Nanobody edits against a Sphingobacterium inclusion body protein

How can a binder cover a surface on which greasy side chains, prolines, acidic groups and exposed backbone lie close together? Burying nonpolar atoms is generally favorable, but each polar group cut off from water needs a new partner. This site on an inclusion body protein from Sphingobacterium poses that problem to a nanobody. The structures and binding outcomes described here are computed, not measured.

Target sequence: MTKFLMPITPILRLGFRQVKSDRMTPTNVALRQNIDKAVIGTYPNFELDYSKIEISSGSFIGGGATGISASLGLLSINWDVTLNTLYQSKADDQVIILLYQPTANEFMTAPTPPMRADGAIDITIPDHLLGAKGHVWIFFADRKGSKVSGSTYLGEVDLL

Starting nanobody: EVQLLESGGGEVQPGGSLRLSCAASGFTFSTNNMSWYRQAPGKQREWVSVINRNGSTFYAESVKGRFTISRDNAKNTLYLQMSSLRAEDTAVYYCAKKDYQSFHKSKTYWGQGTLVTVKP

The predicted pose of the binder on its target:
Amino acid sequence: MTKFLMPITPILRLGFRQVKSDRMTPTNVALRQNIDKAVIGTYPNFELDYSKIEISSGSFIGGGATGISASLGLLSINWDVTLNTLYQSKADDQVIILLYQPTANEFMTAPTPPMRADGAIDITIPDHLLGAKGHVWIFFADRKGSKVSGSTYLGEVDLL
Amino acid sequence: EVQLLESGGGEVQPGGSLRLSCAASGFTFSTNNMSWYRQAPGKQREWVSVINRNGSTFYAESVKGRFTISRDNAKNTLYLQMSSLRAEDTAVYYCAKKDYQSFHKSKTYWGQGTLVTVKP
């Protein structure tokens, strides 16, 4: 778990910002919560259940129905753009996307977050990852980064 | 190769209307989100509106209800219909598209801008 979470510390600082802890950093909160949920098996045969990994925790509204596909060297992700005034979601909220490729042990995010209103992102897949499988998560933050949604695991995708 | 060319700016009185256009070339227009930004003198460039590839439209709070973004995919043209203009709407208006060229690089393509002046 630590080897998975350490490379993405900047994302975890945002994603766990809302979780109150007077003794722990956001990264340590993320580590504790994910050990209990996403580590499976027994010593020495521990494995990660990627579907149970959470990279954010908060009360902000997420993206509703989401989709993911990859083809022709392009990773495409879409989400629901509906705004909810009760939760104060805005068109210019940030969308945080994380790709993890286990074989290369590489973590990637969009170089600048798209806006919620964009509804989709298309990112060129690096050549060295083509033909591999990746795992993708998404969460939402307000423009200032003070509120975050919980994260959604979009599944394993063949990076074609 | 990507080119964005704005037009339609000018001087108007408060409460007036203008229609901005952005002619696009060098990419598949219909599958791209398109945005308007503006930059007032001495201010940072700010987002105004977006129309995404499925046709959904969104606006900054400062222009909601007064501005209408639209697109004509057959003509590769983006529009901004501005109504009920106010002095604070005075700015250079930019057409924009963002490309995620990789996980390490994005590029925003900008037009040259078109000046909108709302006289006091």

Each round edits the current lead, initially the starting nanobody, and compares the variant with it. Edited positions always belong to the nanobody, whose binding loops are CDR1, CDR2 and CDR3. Numbering runs sequentially along each chain and follows no antibody scheme.

1. What follows from R to T at position 53 and Y to Q at position 100? In CDR2, R53 forms a salt bridge with target D122. In CDR3, Y100 lies against target A110, P111, P114, I121 and I123 and hydrogen-bonds to the backbone of T112 and T124.

Result: The pair is predicted to impair binding, so the current lead stays. The variant cannot be placed reliably on the target. Losing the charge, the ring or both could be responsible.

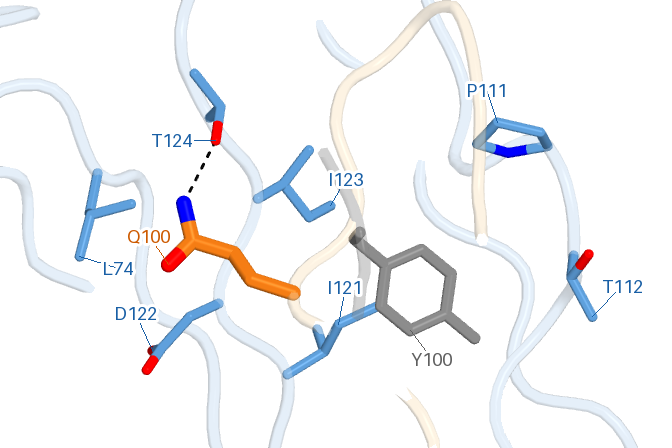
Y to Q at position 100, with the old side chain gray, the new one orange and target residues, including T112, I121 and I123, blue. Dashes in these pictures mark polar contacts in a single prediction; the text goes by what most predictions agree on, which may be fewer bonds.

2. In CDR3, F103 rests on a largely nonpolar patch made of target L75, L99, M108, T109, I123 and P126. How does F to W at position 103 fare?

Result: The modelled interaction gets weaker, and the edit is dropped. No dependable geometry emerges, but the larger double ring may be hard to accommodate.

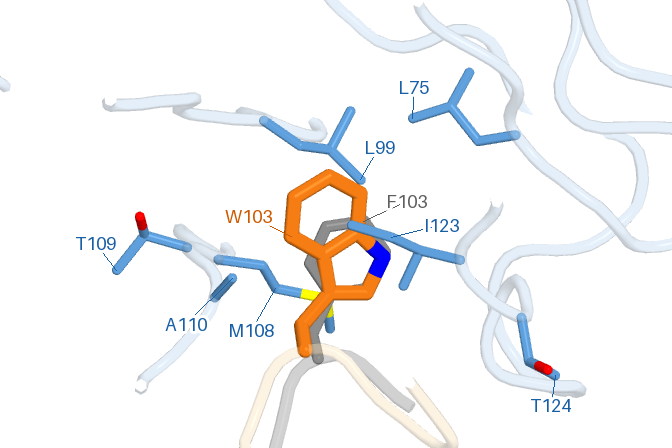
F to W at position 103, near target L75, L99, M108 and I123.

3. What about F to Y at position 103, which adds a hydroxyl to the ring touching target M108 and I123?

Result: This is a predicted loss, and F103 stays. The new contacts are uncertain, though burying a hydroxyl among nonpolar groups could be costly.

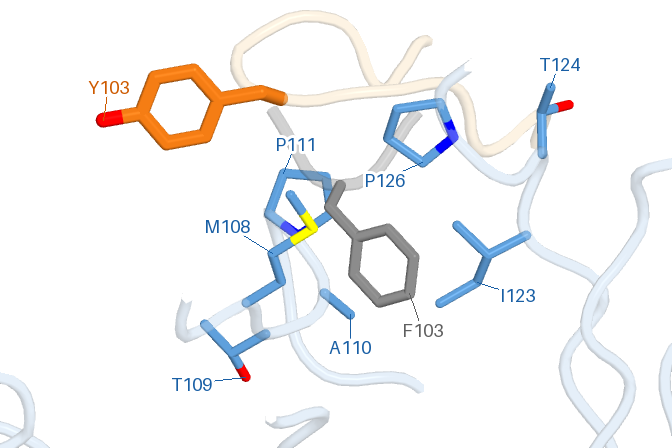
F to Y at position 103, overlaid on the current lead's pose beside target M108, I123 and P126.

4. In CDR2, N52 hydrogen-bonds to the backbone of target A117, while S56 grazes target V81. What do N to P at position 52 and S to G at position 56 do?

Result: Predicted binding is about unchanged, and the current lead stays. P52 only brushes target A117 and D118, and G56 makes no lasting contact. Nanobody E61 gains a salt bridge with target K90, while nanobody F58 and F103 lose their packing against target L83 and P126, respectively. These changes may roughly cancel.

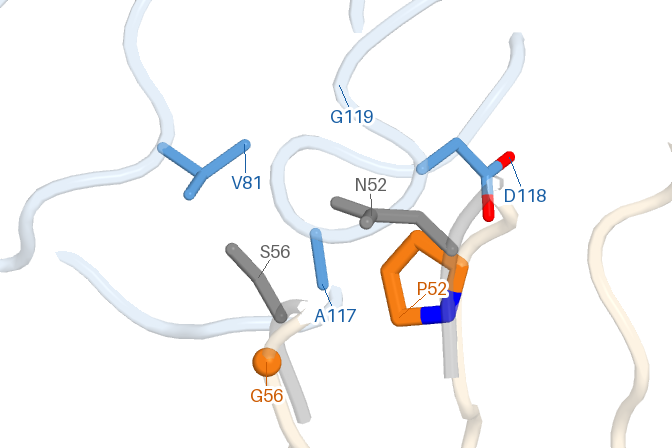
N to P at position 52 and S to G at position 56, near target V81, A117 and D118.

5. Are V to T at position 50 and S to P at position 102 a help or a hindrance? V50, in CDR2, sits against target M115, and S102, in CDR3, skims target P111, I123 and T124.

Result: The predicted loss is large, and neither edit is kept. The binding geometry is unresolved. Threonine may be too polar beside methionine, or proline may distort CDR3.

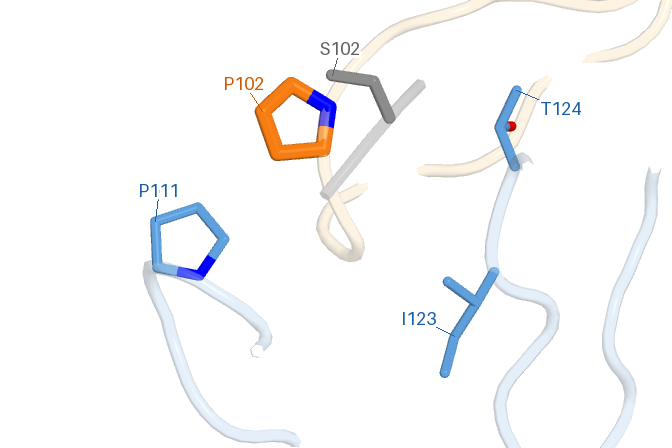
S to P at position 102, beside target P111, I123 and T124.

6. What happens with N to F at position 52, replacing the residue that bonds to the backbone of target A117?

Result: The modelled interaction gets much weaker, so N52 stays. The model offers no trustworthy placement. Since compact proline is tolerated in round 4, bulk seems a likelier cause than the missing hydrogen bond alone.

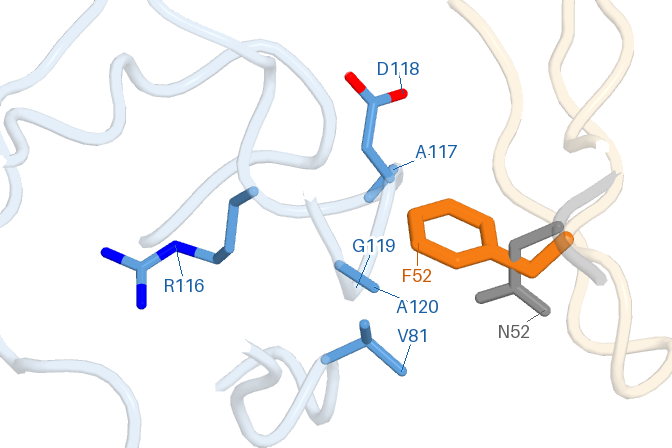
N to F at position 52, overlaid on the current lead's pose near target A117, D118 and G119.

7. Y100 nestles among target A110, P114 and I121, and S102 lightly touches target T124. How do Y to W at position 100 and S to D at position 102 fare?

Result: They are predicted to impair binding and are discarded. With the new contacts unknown, an oversized ring and an unpaired negative charge are both plausible causes.

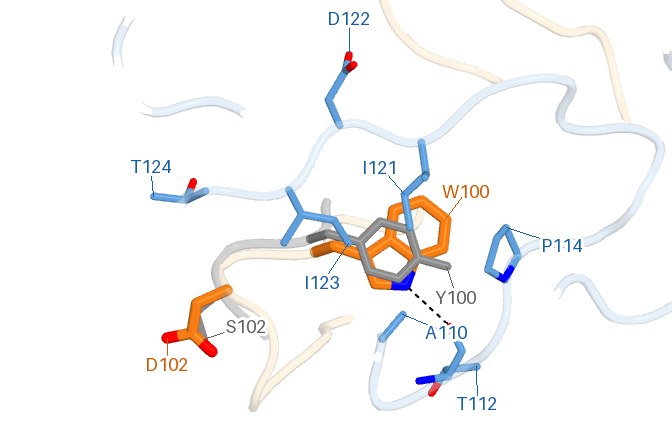
Y to W at position 100 and S to D at position 102, near target P114, I121 and T124.

8. What comes of Y to P at position 100 with K to S at position 105? Y100 supplies packing and a bond to the backbone of target T112, whereas K105, also in CDR3, just reaches target P111.

Result: A predicted loss leaves the current lead in place. The variant's position is uncertain, but proline lacks both the aromatic ring and the backbone NH, which may matter here.

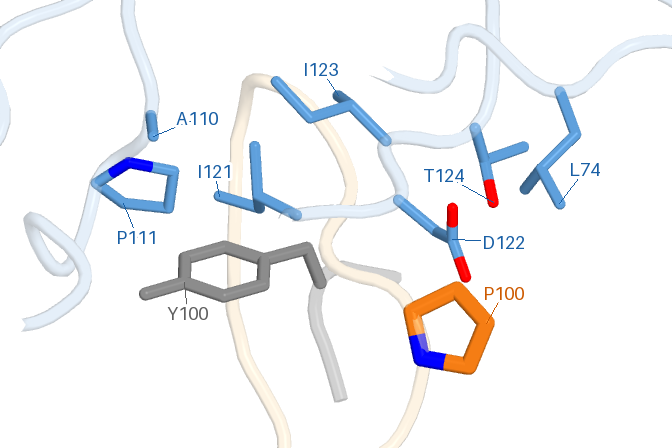
Y to P at position 100, near target A110, I121 and T124.

9. In CDR3, S106 leans on target P111 and hydrogen-bonds to T112. What is the effect of S to P at position 106?

Result: The edit is predicted to impair binding severely and is dropped. No reliable complex emerges. Proline removes the hydroxyl and backbone NH and stiffens the loop, any of which could disrupt the contact with target T112.

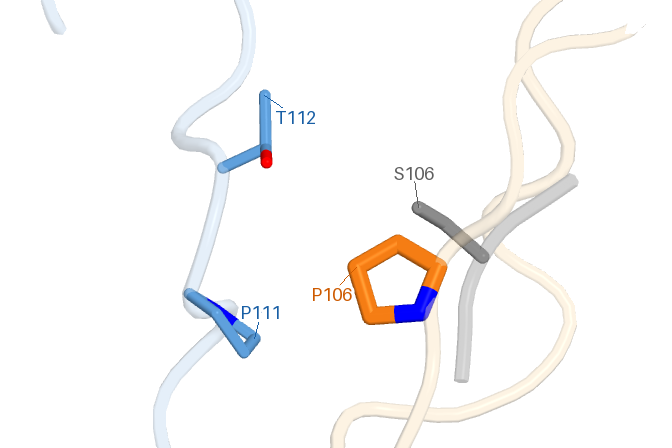
S to P at position 106, beside target P111 and T112.

10. How do F to M at position 58 and Y to T at position 100 perform? F58, in CDR2, covers target V81, L83, A91 and A117, while Y100 covers the area around target P114 and I121.

Result: A large predicted loss rules out the pair. The new contacts cannot be trusted, but giving up both rings probably sacrifices buried surface. Neither edit can be blamed separately.

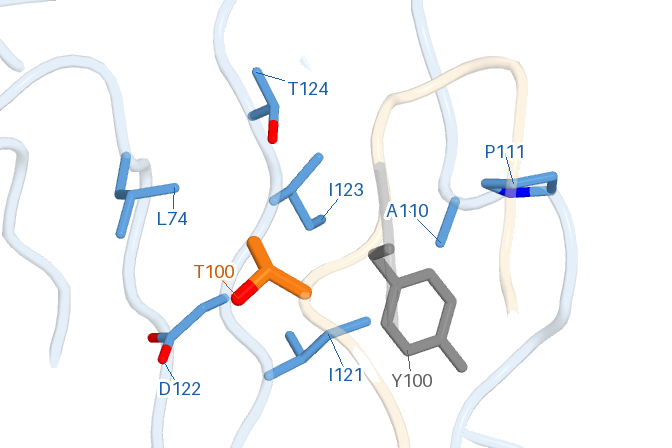
Y to T at position 100, near target A110, I121 and I123.

11. In CDR1, N33 hydrogen-bonds to the backbone of target D118, and in CDR3, F103 occupies the patch around target M108. What follows from N to S at position 33 and F to M at position 103?

Result: The pair is predicted to improve binding, and this variant becomes the current lead. S33 touches and hydrogen-bonds to target D118, and M103 fits against target I97, M108, T109 and I123. Nanobody N52 gains packing with target D118, and nanobody K98 and S106 bond to the backbone of target P113 and T112, respectively. Nanobody Y100 loses its packing with target P111. A smaller polar group and a flexible nonpolar chain may fit more closely, though the credit cannot be divided.

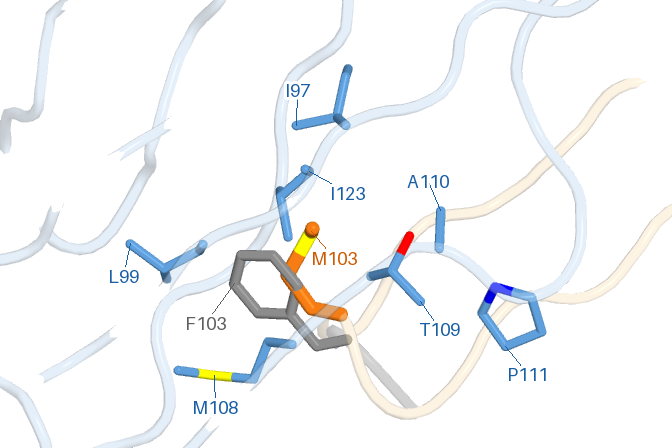
F to M at position 103, near target I97, M108, T109 and I123.

12. What do Y to W at position 100 and K to W at position 105 do? Y100 now lies against target A110, P114, I121 and I123, and K105 grazes target P111.

Result: The modelled interaction gets far weaker, and both edits are dropped. No clear arrangement is found, but either large ring might crowd the loop.

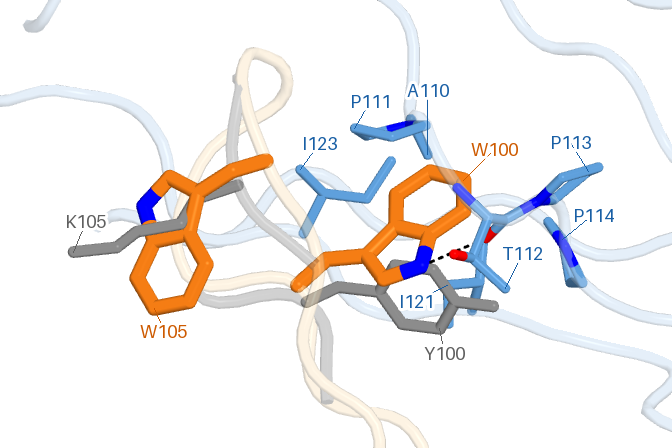
Y to W at position 100 and K to W at position 105, near target P111, P114 and I121.

13. N52 now touches target D118 as well as bonding to the backbone of A117. How does N to Q at position 52 fare?

Result: The predicted loss is large, so N52 remains. The geometry is uncertain, but glutamine carries the same amide one carbon farther out, which again suggests limited room.

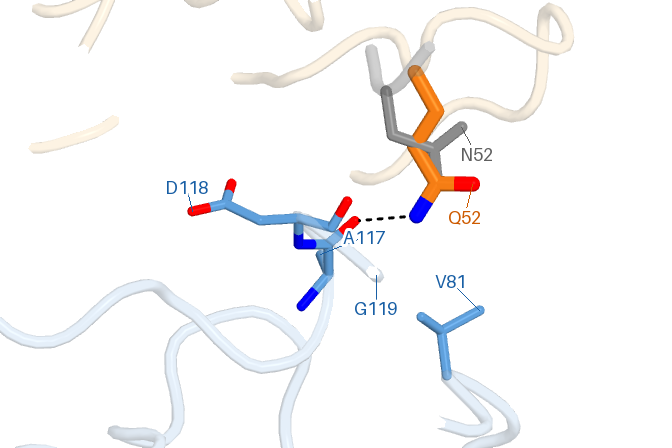
N to Q at position 52, near target A117, D118 and G119.

14. What happens with K to P at position 98 and M to W at position 103? K98, in CDR3, contacts target T112 and bonds to the backbone of P113. M103 meets target I97, M108, T109 and I123.

Result: The edits are predicted to impair binding and are not kept. P98 has no stable target contact, while W103 retains methionine's partners and adds target L75, L98 and L99. Proline may disturb the loop, or tryptophan may fit poorly despite its wider reach, as round 2 suggests.

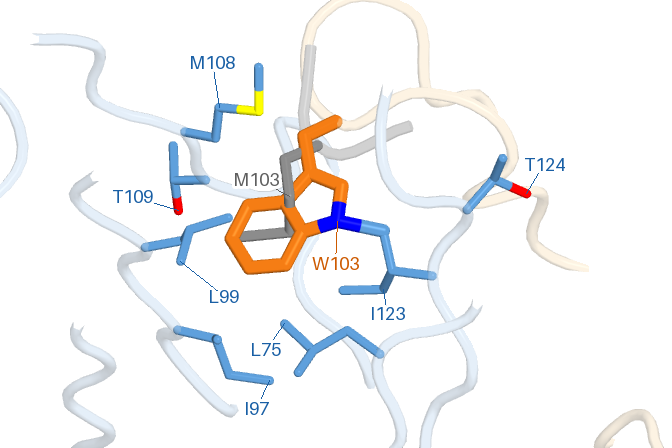
M to W at position 103, near target L75, I97, L99 and M108.

15. N52 and Y100 bond to the target backbone at A117 and T112, respectively, and both also provide packing. What comes of N to T at position 52 with Y to H at position 100?

Result: The modelled interaction gets much weaker, and the current lead stands. The new contacts are unresolved. Branched threonine may fit badly, or the smaller, more polar histidine may cover nonpolar surface less well.

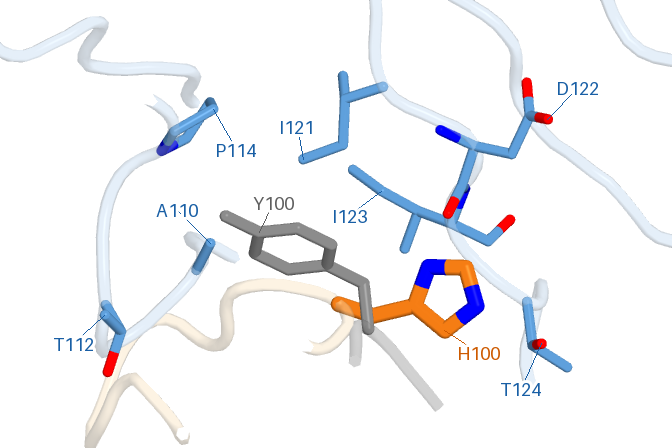
Y to H at position 100, overlaid on the current lead's pose near target T112, P114 and I121.

16. K105 makes only glancing contact with target P111. What is the effect of K to M at position 105?

Result: A large predicted loss keeps lysine in place. The variant has no reliable placement, and lysine's slight contact does not explain the outcome.

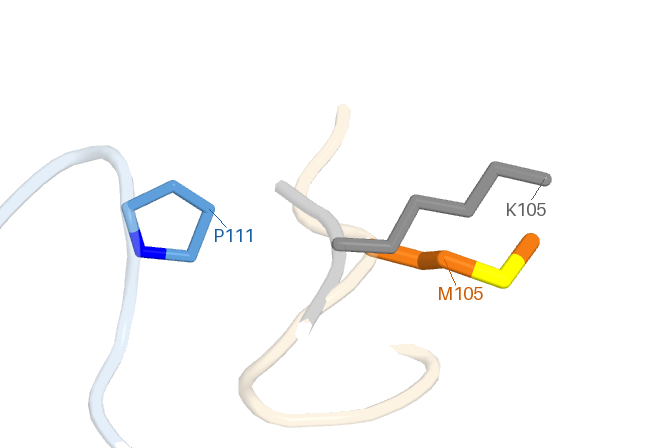
K to M at position 105, beside target P111.

17. How do K to V at position 98 and S to N at position 102 perform? K98 rests on target T112 and bonds to the backbone of P113, while S102 skims target I123, T124 and P126.

Result: The modelled interaction gets stronger, and both edits join the current lead. V98 still rests on target T112 but lacks the bond to P113, and N102 stays as peripheral as serine. Nanobody Y100 loses its backbone bond with target T124. These contacts do not explain the gain, though valine might help shape the base of CDR3.

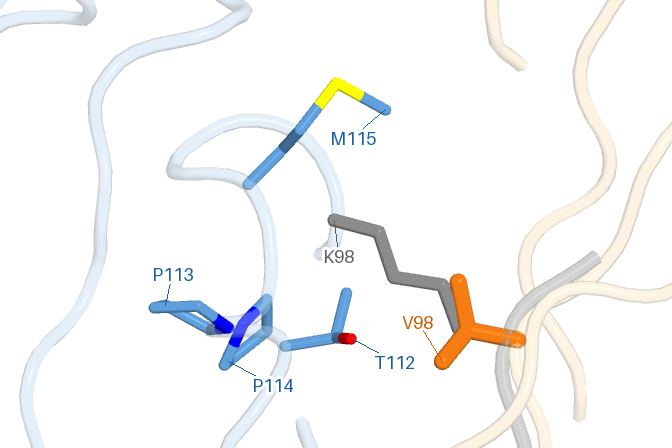
K to V at position 98, near target T112, P113, P114 and M115.

18. In CDR3, the backbone of Q101 hydrogen-bonds to target T124. What does Q to S at position 101 do?

Result: A predicted gain makes this variant the current lead. S101 only brushes target T124, while the backbone of nanobody S106 gains a hydrogen bond to target T112. The smaller side chain may let the loop settle differently.

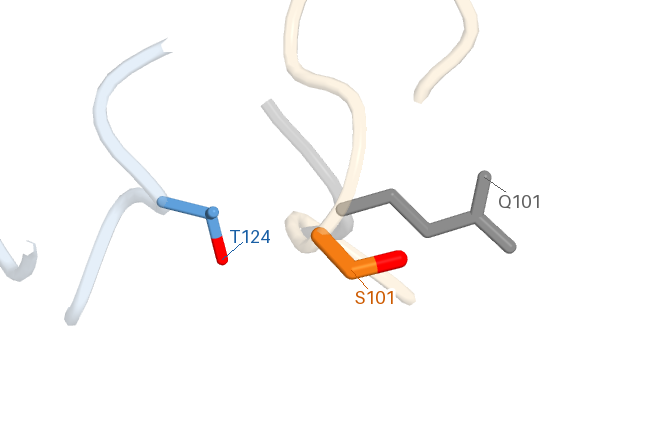
Q to S at position 101, beside target T124.

The best design overall is the round 18 variant, which carries S33, V98, S101, N102 and M103. It is predicted to bind far better than the starting nanobody, with moderate confidence in the modelled interface.

Final nanobody: EVQLLESGGGEVQPGGSLRLSCAASGFTFSTNSMSWYRQAPGKQREWVSVINRNGSTFYAESVKGRFTISRDNAKNTLYLQMSSLRAEDTAVYYCAKVDYSNMHKSKTYWGQGTLVTVKP

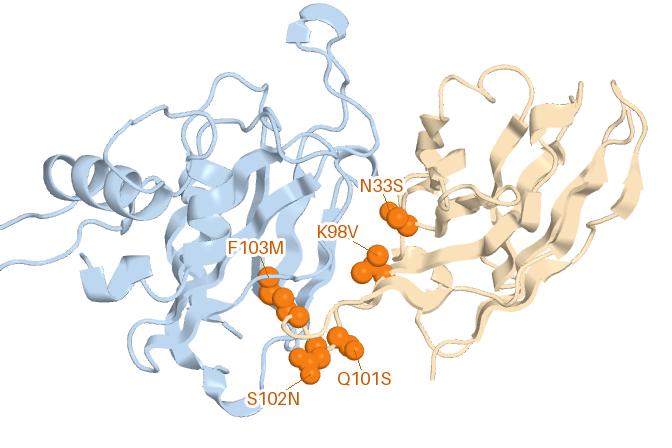
The whole final complex, with the target pale blue, the nanobody pale orange and side chains that differ from the start shown as orange spheres.

What does this target want from a binder? The predictions favor nonpolar coverage bordered by well-placed polar groups. Nanobody Y100 covers target A110, P114 and I121 and bonds to the backbone of T112, and every variant replacing it shows a predicted loss, although each carries a second edit. A flexible nonpolar methionine at position 103 suits target I97, M108 and I123. Nanobody W47, in the framework, and V50 cover target M115, while aromatic F58 lies over target V81, L83, A91 and A117.

For polar contacts, the favored design uses small S33 and compact N52 beside target D118, positive R53 opposite target D122, and S106 bonded to target T112. It also has a small serine at position 101 and, tested only as a pair, V98 and N102.

The predictions argue against longer or bulkier side chains at position 52, tryptophan or tyrosine at 103, proline at 106, and replacing K105 despite its slight contact. Prolines at 98, 100 and 102 also call for caution, since each appears in a pair predicted to impair binding.